# Reading a nanobody interface with a HEPN domain-containing protein

Our target was a HEPN domain-containing protein: MVATDRVKEIFTDARSLQDDALRRLDQGDIRDAAEKAWCATRRATDDLAVARTGEEPHTTARTSNDDDALASRDNSIKPLVGRYYSRISQLHGSCFYDGICNEETERRIHQTIDYIRDAEALTA

Our binder started as this nanobody: QVQLQESGGGLVQPGGSLRLSCAASGFTSDRYLESWVRQAPGEGREWVSDILWDGTHRFYADSVKGRFTIARDNVKNTLYLLMDSLKSDDTAVYYCARGVYSPDHTSISSRHWGQGTQVTVSS

A model of the two together, with the target as the first chain:
Amino acid sequence: MVATDRVKEIFTDARSLQDDALRRLDQGDIRDAAEKAWCATRRATDDLAVARTGEEPHTTARTSNDDDALASRDNSIKPLVGRYYSRISQLHGSCFYDGICNEETERRIHQTIDYIRDAEALTA
Amino acid sequence: QVQLQESGGGLVQPGGSLRLSCAASGFTSDRYLESWVRQAPGEGREWVSDILWDGTHRFYADSVKGRFTIARDNVKNTLYLLMDSLKSDDTAVYYCARGVYSPDHTSISSRHWGQGTQVTVSS
Repeated sequence: MVATDRVKEIFTDARSLQDDALRRLDQGDIRDAAEKAWCATRRATDDLAVARTGEEPHTTARTSNDDDALASRDNSIKPLVGRYYSRISQLHGSCFYDGICNEETERRIHQTIDYIRDAEALTA
Repeated sequence: QVQLQESGGGLVQPGGSLRLSCAASGFTSDRYLESWVRQAPGEGREWVSDILWDGTHRFYADSVKGRFTIARDNVKNTLYLLMDSLKSDDTAVYYCARGVYSPDHTSISSRHWGQGTQVTVSS
């Protein structure tokens, strides 16, 4: 599948959110960094859904449902879906809301660029 | 109503092995992430391992990778942590936890913890 110019622009936004996450981490604000990394993850997932369905994102509330729908039709997406749910739990839930943050949280924040890269590769 | 109950902890020598169990009951959602988390004396809680409800996605902290294995038995609705090559640094209370996802899959709607089981590794 060939990505549209709009899809390429959407992935740029996910990368920008990841850059912001890294800046917040450098400032010592791991909870905000984790939430920004989660936002980047969610955006990249929406970008993949747009690339596969041709529908542009209208709200971020639909991202999870679109990801599940794509996985039901394409087994190559299933590993990303697992990472999506783990990231919502560990970044958004455990670290941002509960304050349970550690070296594995920092690793997940740094690995967000890999998530974005893998999501972008799945548009092909 | 919902309950997570750990068992299988104990005293073991360095290099030894243990299998922890976490029996779950009362849960109605089929979308969740199960975790092992440990807490050593005087320390904060440390994430150890995750497994998704389908059993196919497993994640490990670097400190335990290659030595610990997370698994689940769908028939018994039981989560396991198989611990090999135990070290004194593994001494901690081990908790199982379950995060239940919201229906739209954008958040965690509830979080549940067991009471913990003590693992002590000493010579």

Let's begin with the site, which was mostly helical. The nanobody's CDR loops gathered around target Y85, S86, I88 and S89, while its framework reached target I100 and E104. Two binder arginines, R31 and R111, paired with target D68 and D98, respectively.

Every structure and binding outcome here was computed, not measured. Numbering runs sequentially along each chain rather than following an antibody scheme. Each variant was built on, and compared with, the best design so far, which I'll call the template.

## 1. R31Y+S35D

R31Y+S35D, in CDR1, was expected to hurt badly. Binder R31 had formed a salt bridge with target D68 and a hydrogen bond to target Y85, while binder S35 only grazed target Q90. The variant could not be placed reliably. Losing a positive charge or adding a negative one might explain that, but we can't separate the two.

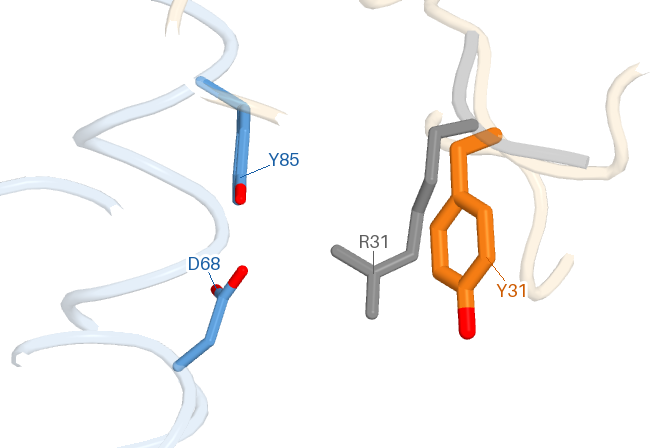
R31Y laid onto the earlier pose, with the old side chain gray, the new one orange, and target D68 and Y85 blue. These views use one predicted model apiece and draw its polar contacts as dashes; the text goes by what most predictions agree on, which may be fewer bonds.

## 2. T106S

T106S was predicted to make little difference. In CDR3, threonine had rested against target R42, and the smaller serine met target T60 instead. One contact apparently substituted for the other, and the template stayed.

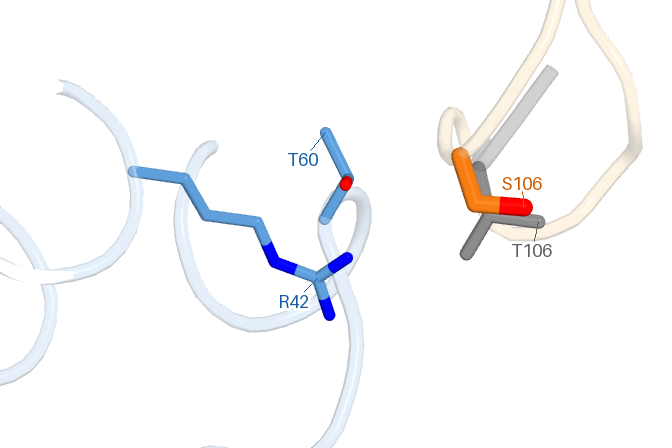
T106S with target R42 and T60, the old binder laid onto the new pose.

## 3. Y101R

With Y101R, the prediction was that binding would be hurt severely. This CDR3 tyrosine had packed against target Y85 and I88 and hydrogen-bonded to the Y85 backbone. With arginine, no dependable pose emerged, probably because a charged group suited this nonpolar patch poorly.

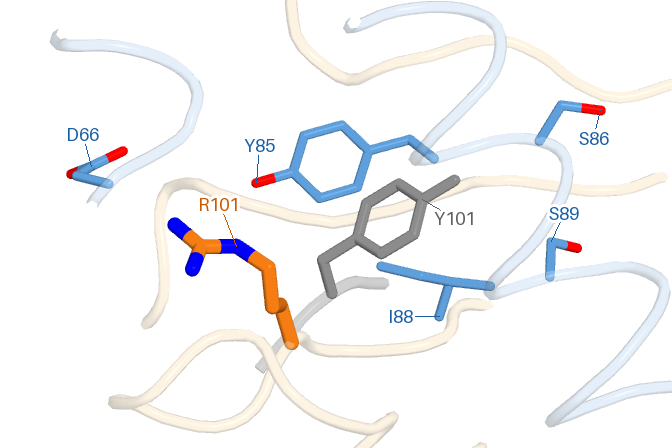
Y101R with target D66, Y85, S86, I88 and S89.

## 4. R111P

R111P, further along CDR3, was expected to hurt a great deal. The arginine's salt bridge to target D98 was gone, and the model found no convincing placement. Proline lacks the charge and also restricts the backbone, so either could have mattered.

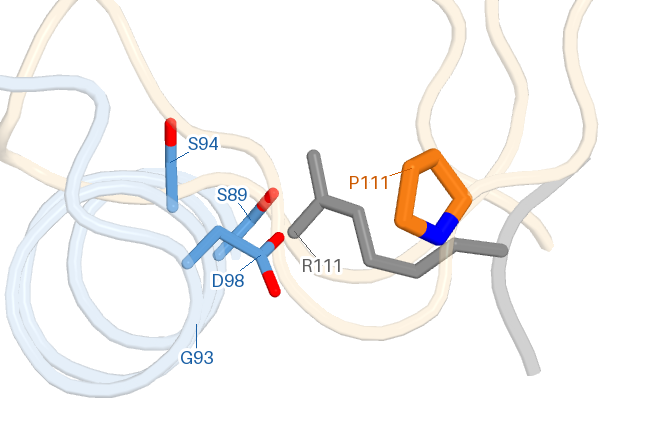
R111P laid onto the earlier pose, with target S89, G93, S94 and D98.

## 5. L33I+E34D

L33I+E34D was expected to help, and this variant became the template. In CDR1, leucine had touched target S86 and S89, whereas isoleucine kept only S89. Binder position 34 had no stable target contact before or after. The contacts don't explain the gain, and neither mutation can take the credit alone.

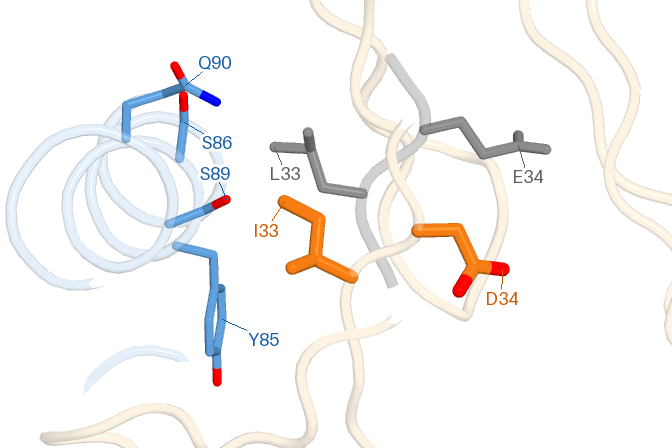
L33I+E34D with target Y85, S86, S89 and Q90.

## 6. R111W

Next came R111W, which was predicted to hurt. In this template, the arginine hydrogen-bonded to target S89 and S94 besides pairing with D98. Tryptophan merely leaned on target S89, and binder I108 lost its packing against target I88. Bulk, it seems, could not replace charge and hydrogen bonds.

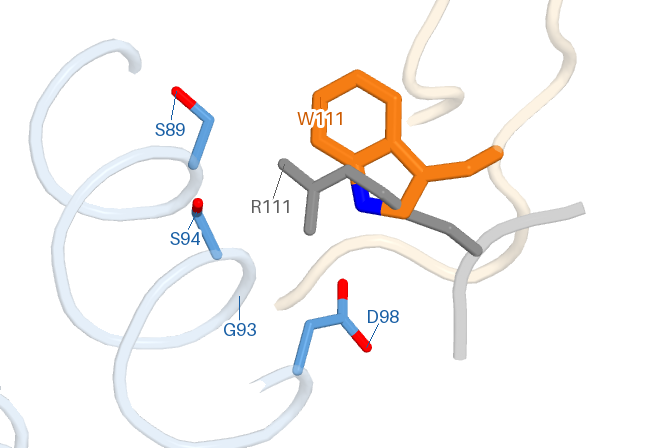
R111W with target S89, G93, S94 and D98.

## 7. R58T

R58T, in CDR2, was expected to help and was carried forward. Neither residue made a lasting contact with the target, so the effect was presumably indirect. Elsewhere, binder W113 gained packing against target D98 and I100, while binder H105 lost its hydrogen bond and packing with target Y85.

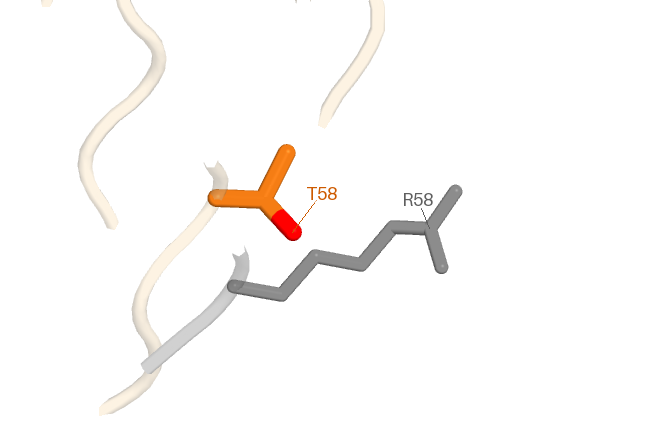
R58T, with no target residue near enough to draw.

## 8. H57K+S110I

Together, H57K+S110I were predicted to hurt sharply. Binder H57 had only brushed target V81, G82 and Y85, and binder S110 had sat against target Y97. The variant had no trustworthy pose, so we can't tell whether the new charge, the larger branched side chain or both were responsible.

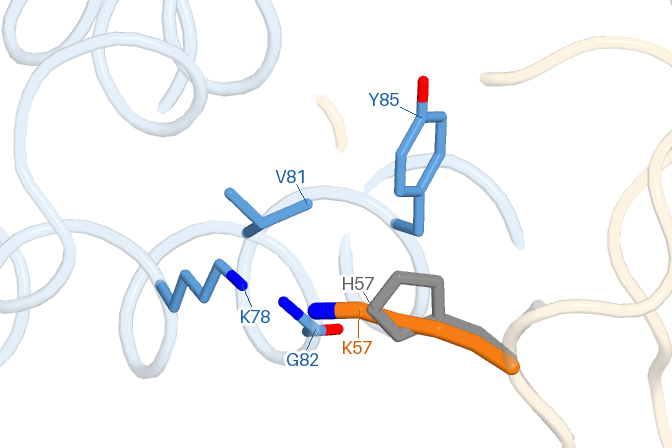
H57K laid onto the earlier pose, with target K78, V81, G82 and Y85.

## 9. F59V

F59V left predicted binding about where it was, and was not kept. The CDR2 phenylalanine had covered target G82, Y85 and S86. Valine reached only S86, and binder V37 lost contact with target I100. Why the lost packing cost so little is unclear.

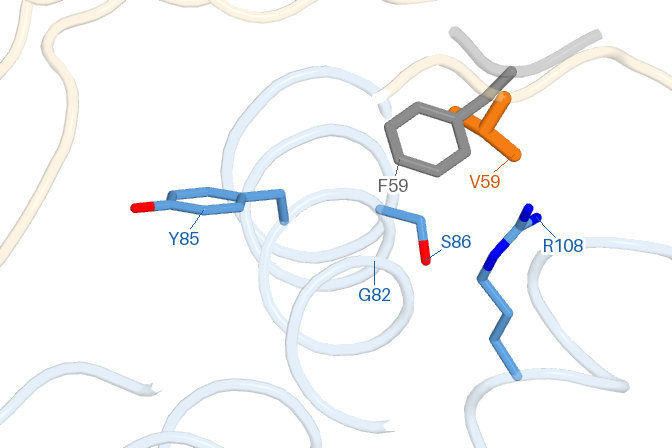
F59V with target G82, Y85, S86 and R108.

## 10. G99K

G99K was expected to help, so it joined the template. Glycine had made no consistent contact from this CDR3 position. Lysine hydrogen-bonded to target S89, including its backbone, and to S94, although binder W113 stopped packing on target D98. The likely advantage was reach: a long side chain delivered a hydrogen-bond donor to the target's oxygens.

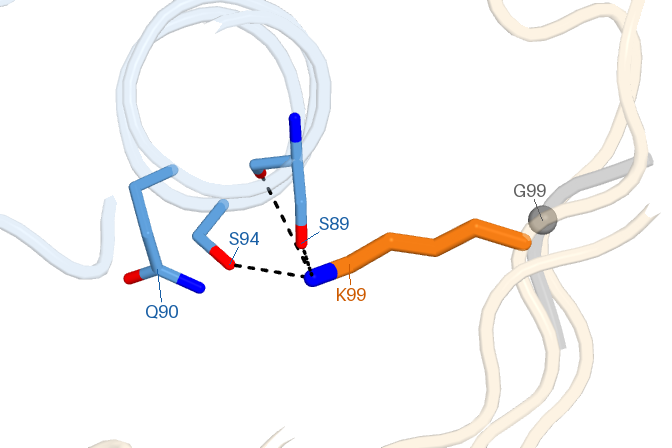
G99K with target S89, Q90 and S94.

## 11. L52F+S107D

For L52F+S107D, no real change was expected, and the template stood. At binder position 52, phenylalanine extended the packing from target Y85 to I88 and S89. At binder position 107, aspartate replaced packing on target H92 with a hydrogen bond.

But the pose shifted. Among other changes, binder D50 lost its hydrogen bond to target Q90, and binder D54 approached the like-charged target D68. Gains and losses may have cancelled.

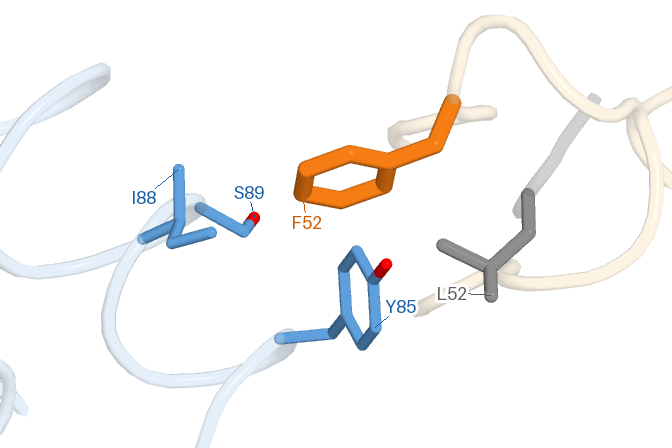
L52F with target Y85, I88 and S89.

## 12. F59V

F59V came up again, now on the template containing K99, and this time it was expected to hurt. The ring's packing on target G82, Y85 and S86 gave way to glancing contacts with S86 and R108. Binder K99 gained packing on target G93 but lost its hydrogen bond to the S89 backbone, and binder I108 lost its backbone hydrogen bond to target H92. Notice that a mutation's cost can depend on the rest of the binder.

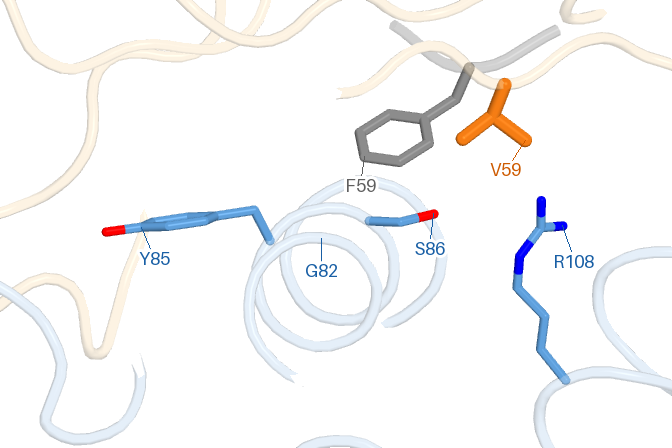
F59V with target G82, Y85, S86 and R108.

## 13. L52W+H105N

L52W+H105N was predicted to hurt greatly. Tryptophan added target I88 to the leucine's contact with Y85. In CDR3, histidine had hydrogen-bonded to target N65 and, through its backbone, to target S64 and Y84, whereas asparagine only packed on S64.

Binder W53 also came off target Y85, and binder H57 and F59 came off target G82. New contacts, including a salt bridge from binder K99 to target D98, apparently did not compensate. Either mutation could have been the cause.

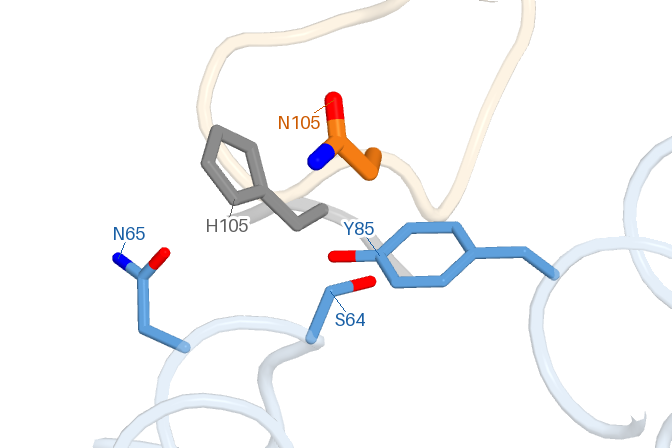
H105N with target S64, N65 and Y85.

## 14. Y101L

Y101L was expected to help, giving us a new template. Tyrosine had packed on target Y85 and I88, and leucine retained only Y85. However, binder K99 gained packing on target S89 and G93, as did binder H105 on target Y85. Perhaps a smaller side chain let CDR3 settle closer while, unlike arginine, keeping the patch nonpolar.

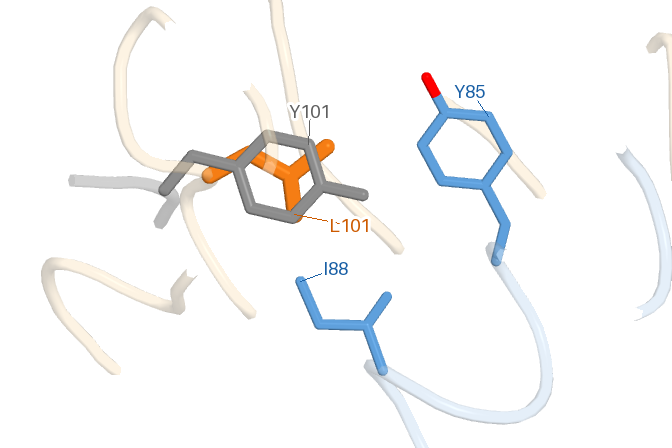
Y101L with target Y85 and I88.

## 15. I33Q

I33Q was predicted to hurt substantially. Isoleucine had lain against target Y85 and S89. Glutamine kept the Y85 packing and added a hydrogen bond to its backbone, but lost S89. That bond may not have repaid the cost of taking a polar amide out of water.

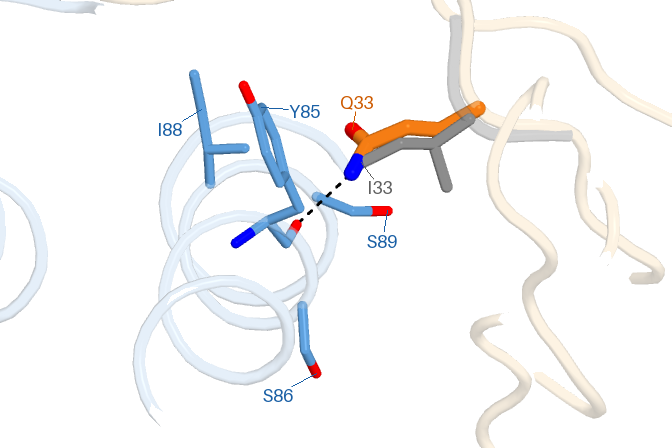
I33Q with target Y85, S86, I88 and S89.

## 16. T106F+I108S

The CDR3 pair T106F+I108S was expected to hurt severely. Binder position 106 still packed on target R42 but lost its backbone hydrogen bonds to W38 and R42. Binder I108 had packed on target I88 and H92, with a backbone hydrogen bond to H92, whereas serine just skimmed target Y97.

The pose moved, and binder K99 lost its hydrogen bonds to target S89 and S94. The loop seems to have been unseated, though we can't assign that to one mutation.

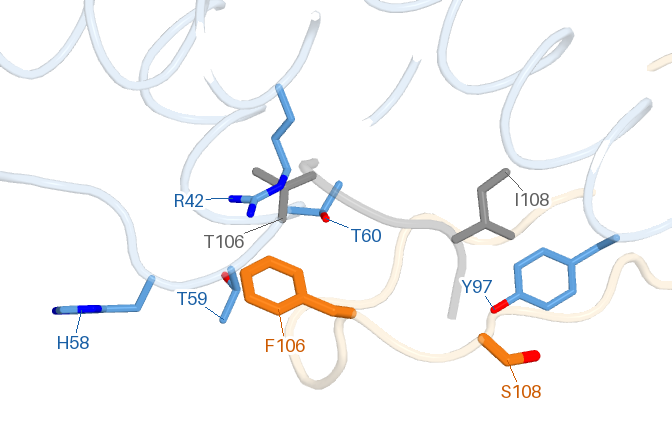
T106F+I108S with target R42, H58, T59, T60 and Y97, the old binder laid onto the new pose.

## 17. R31H

R31H was expected neither to help nor to hurt, and was not adopted. In this template, binder R31 no longer held a stable target contact, and histidine made none either. There was apparently little to lose.

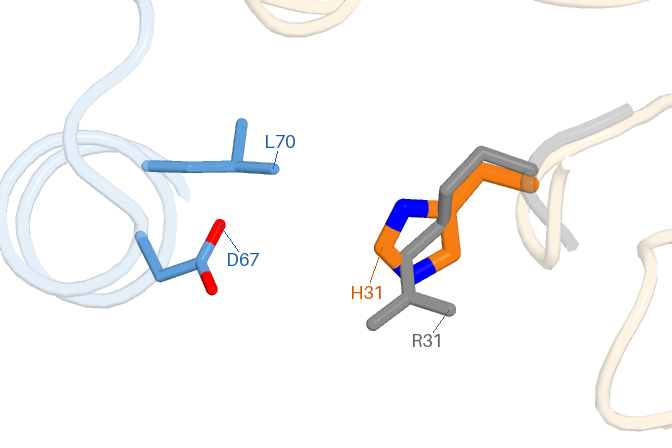
R31H with target D67 and L70.

## The resulting design and what the target wants

The best design carried L33I+E34D+R58T+G99K+Y101L. Its modelled interface was confident, and it was predicted to bind far better than the start.

Here is its sequence: QVQLQESGGGLVQPGGSLRLSCAASGFTSDRYIDSWVRQAPGEGREWVSDILWDGTHTFYADSVKGRFTIARDNVKNTLYLLMDSLKSDDTAVYYCARKVLSPDHTSISSRHWGQGTQVTVSS

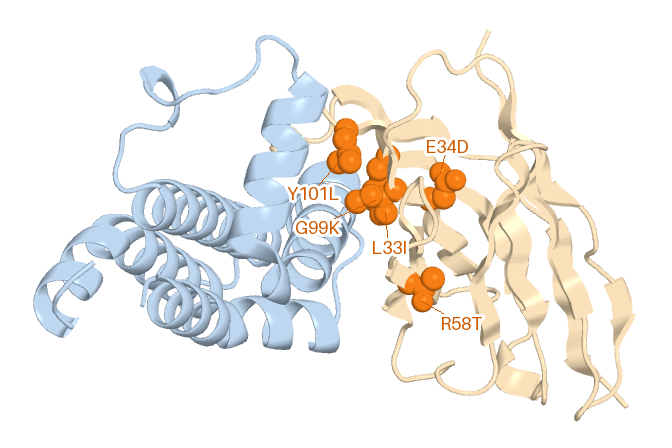
The whole final complex, with the target pale blue, the binder pale orange, and side chains that differ from the start as orange spheres.

So what should you take away? First, the predictions favor nonpolar packing along the target helix around Y85. Binder I33, L52, W53 and L101 surrounded that tyrosine, with F59 beside target G82 and S86, and I108 against target I88 and H92. Bigger was not always better: leucine outdid tyrosine at binder position 101, although phenylalanine was safer than valine at 59.

Second, they favor long, positively charged side chains at the neighbouring polar patch, with binder K99 reaching target S89 and S94, and binder R111 pairing with target D98.

Third, they favor designs that retain the supporting hydrogen bonds, from binder D50 to target Q90, and from the backbones of binder H105, T106 and I108 to target Y84, W38, R42 and H92. The framework also took part, with V37, R45 and W113 around target I100, though those positions were never varied.

Finally, the predictions argue against glutamine at binder position 33, arginine at 101, and proline or tryptophan at 111. Treat R31Y+S35D, H57K+S110I, L52W+H105N and T106F+I108S as unfavorable pairs whose individual effects remain unknown. And judge each mutation across the whole interface, because a new local contact can come with losses elsewhere.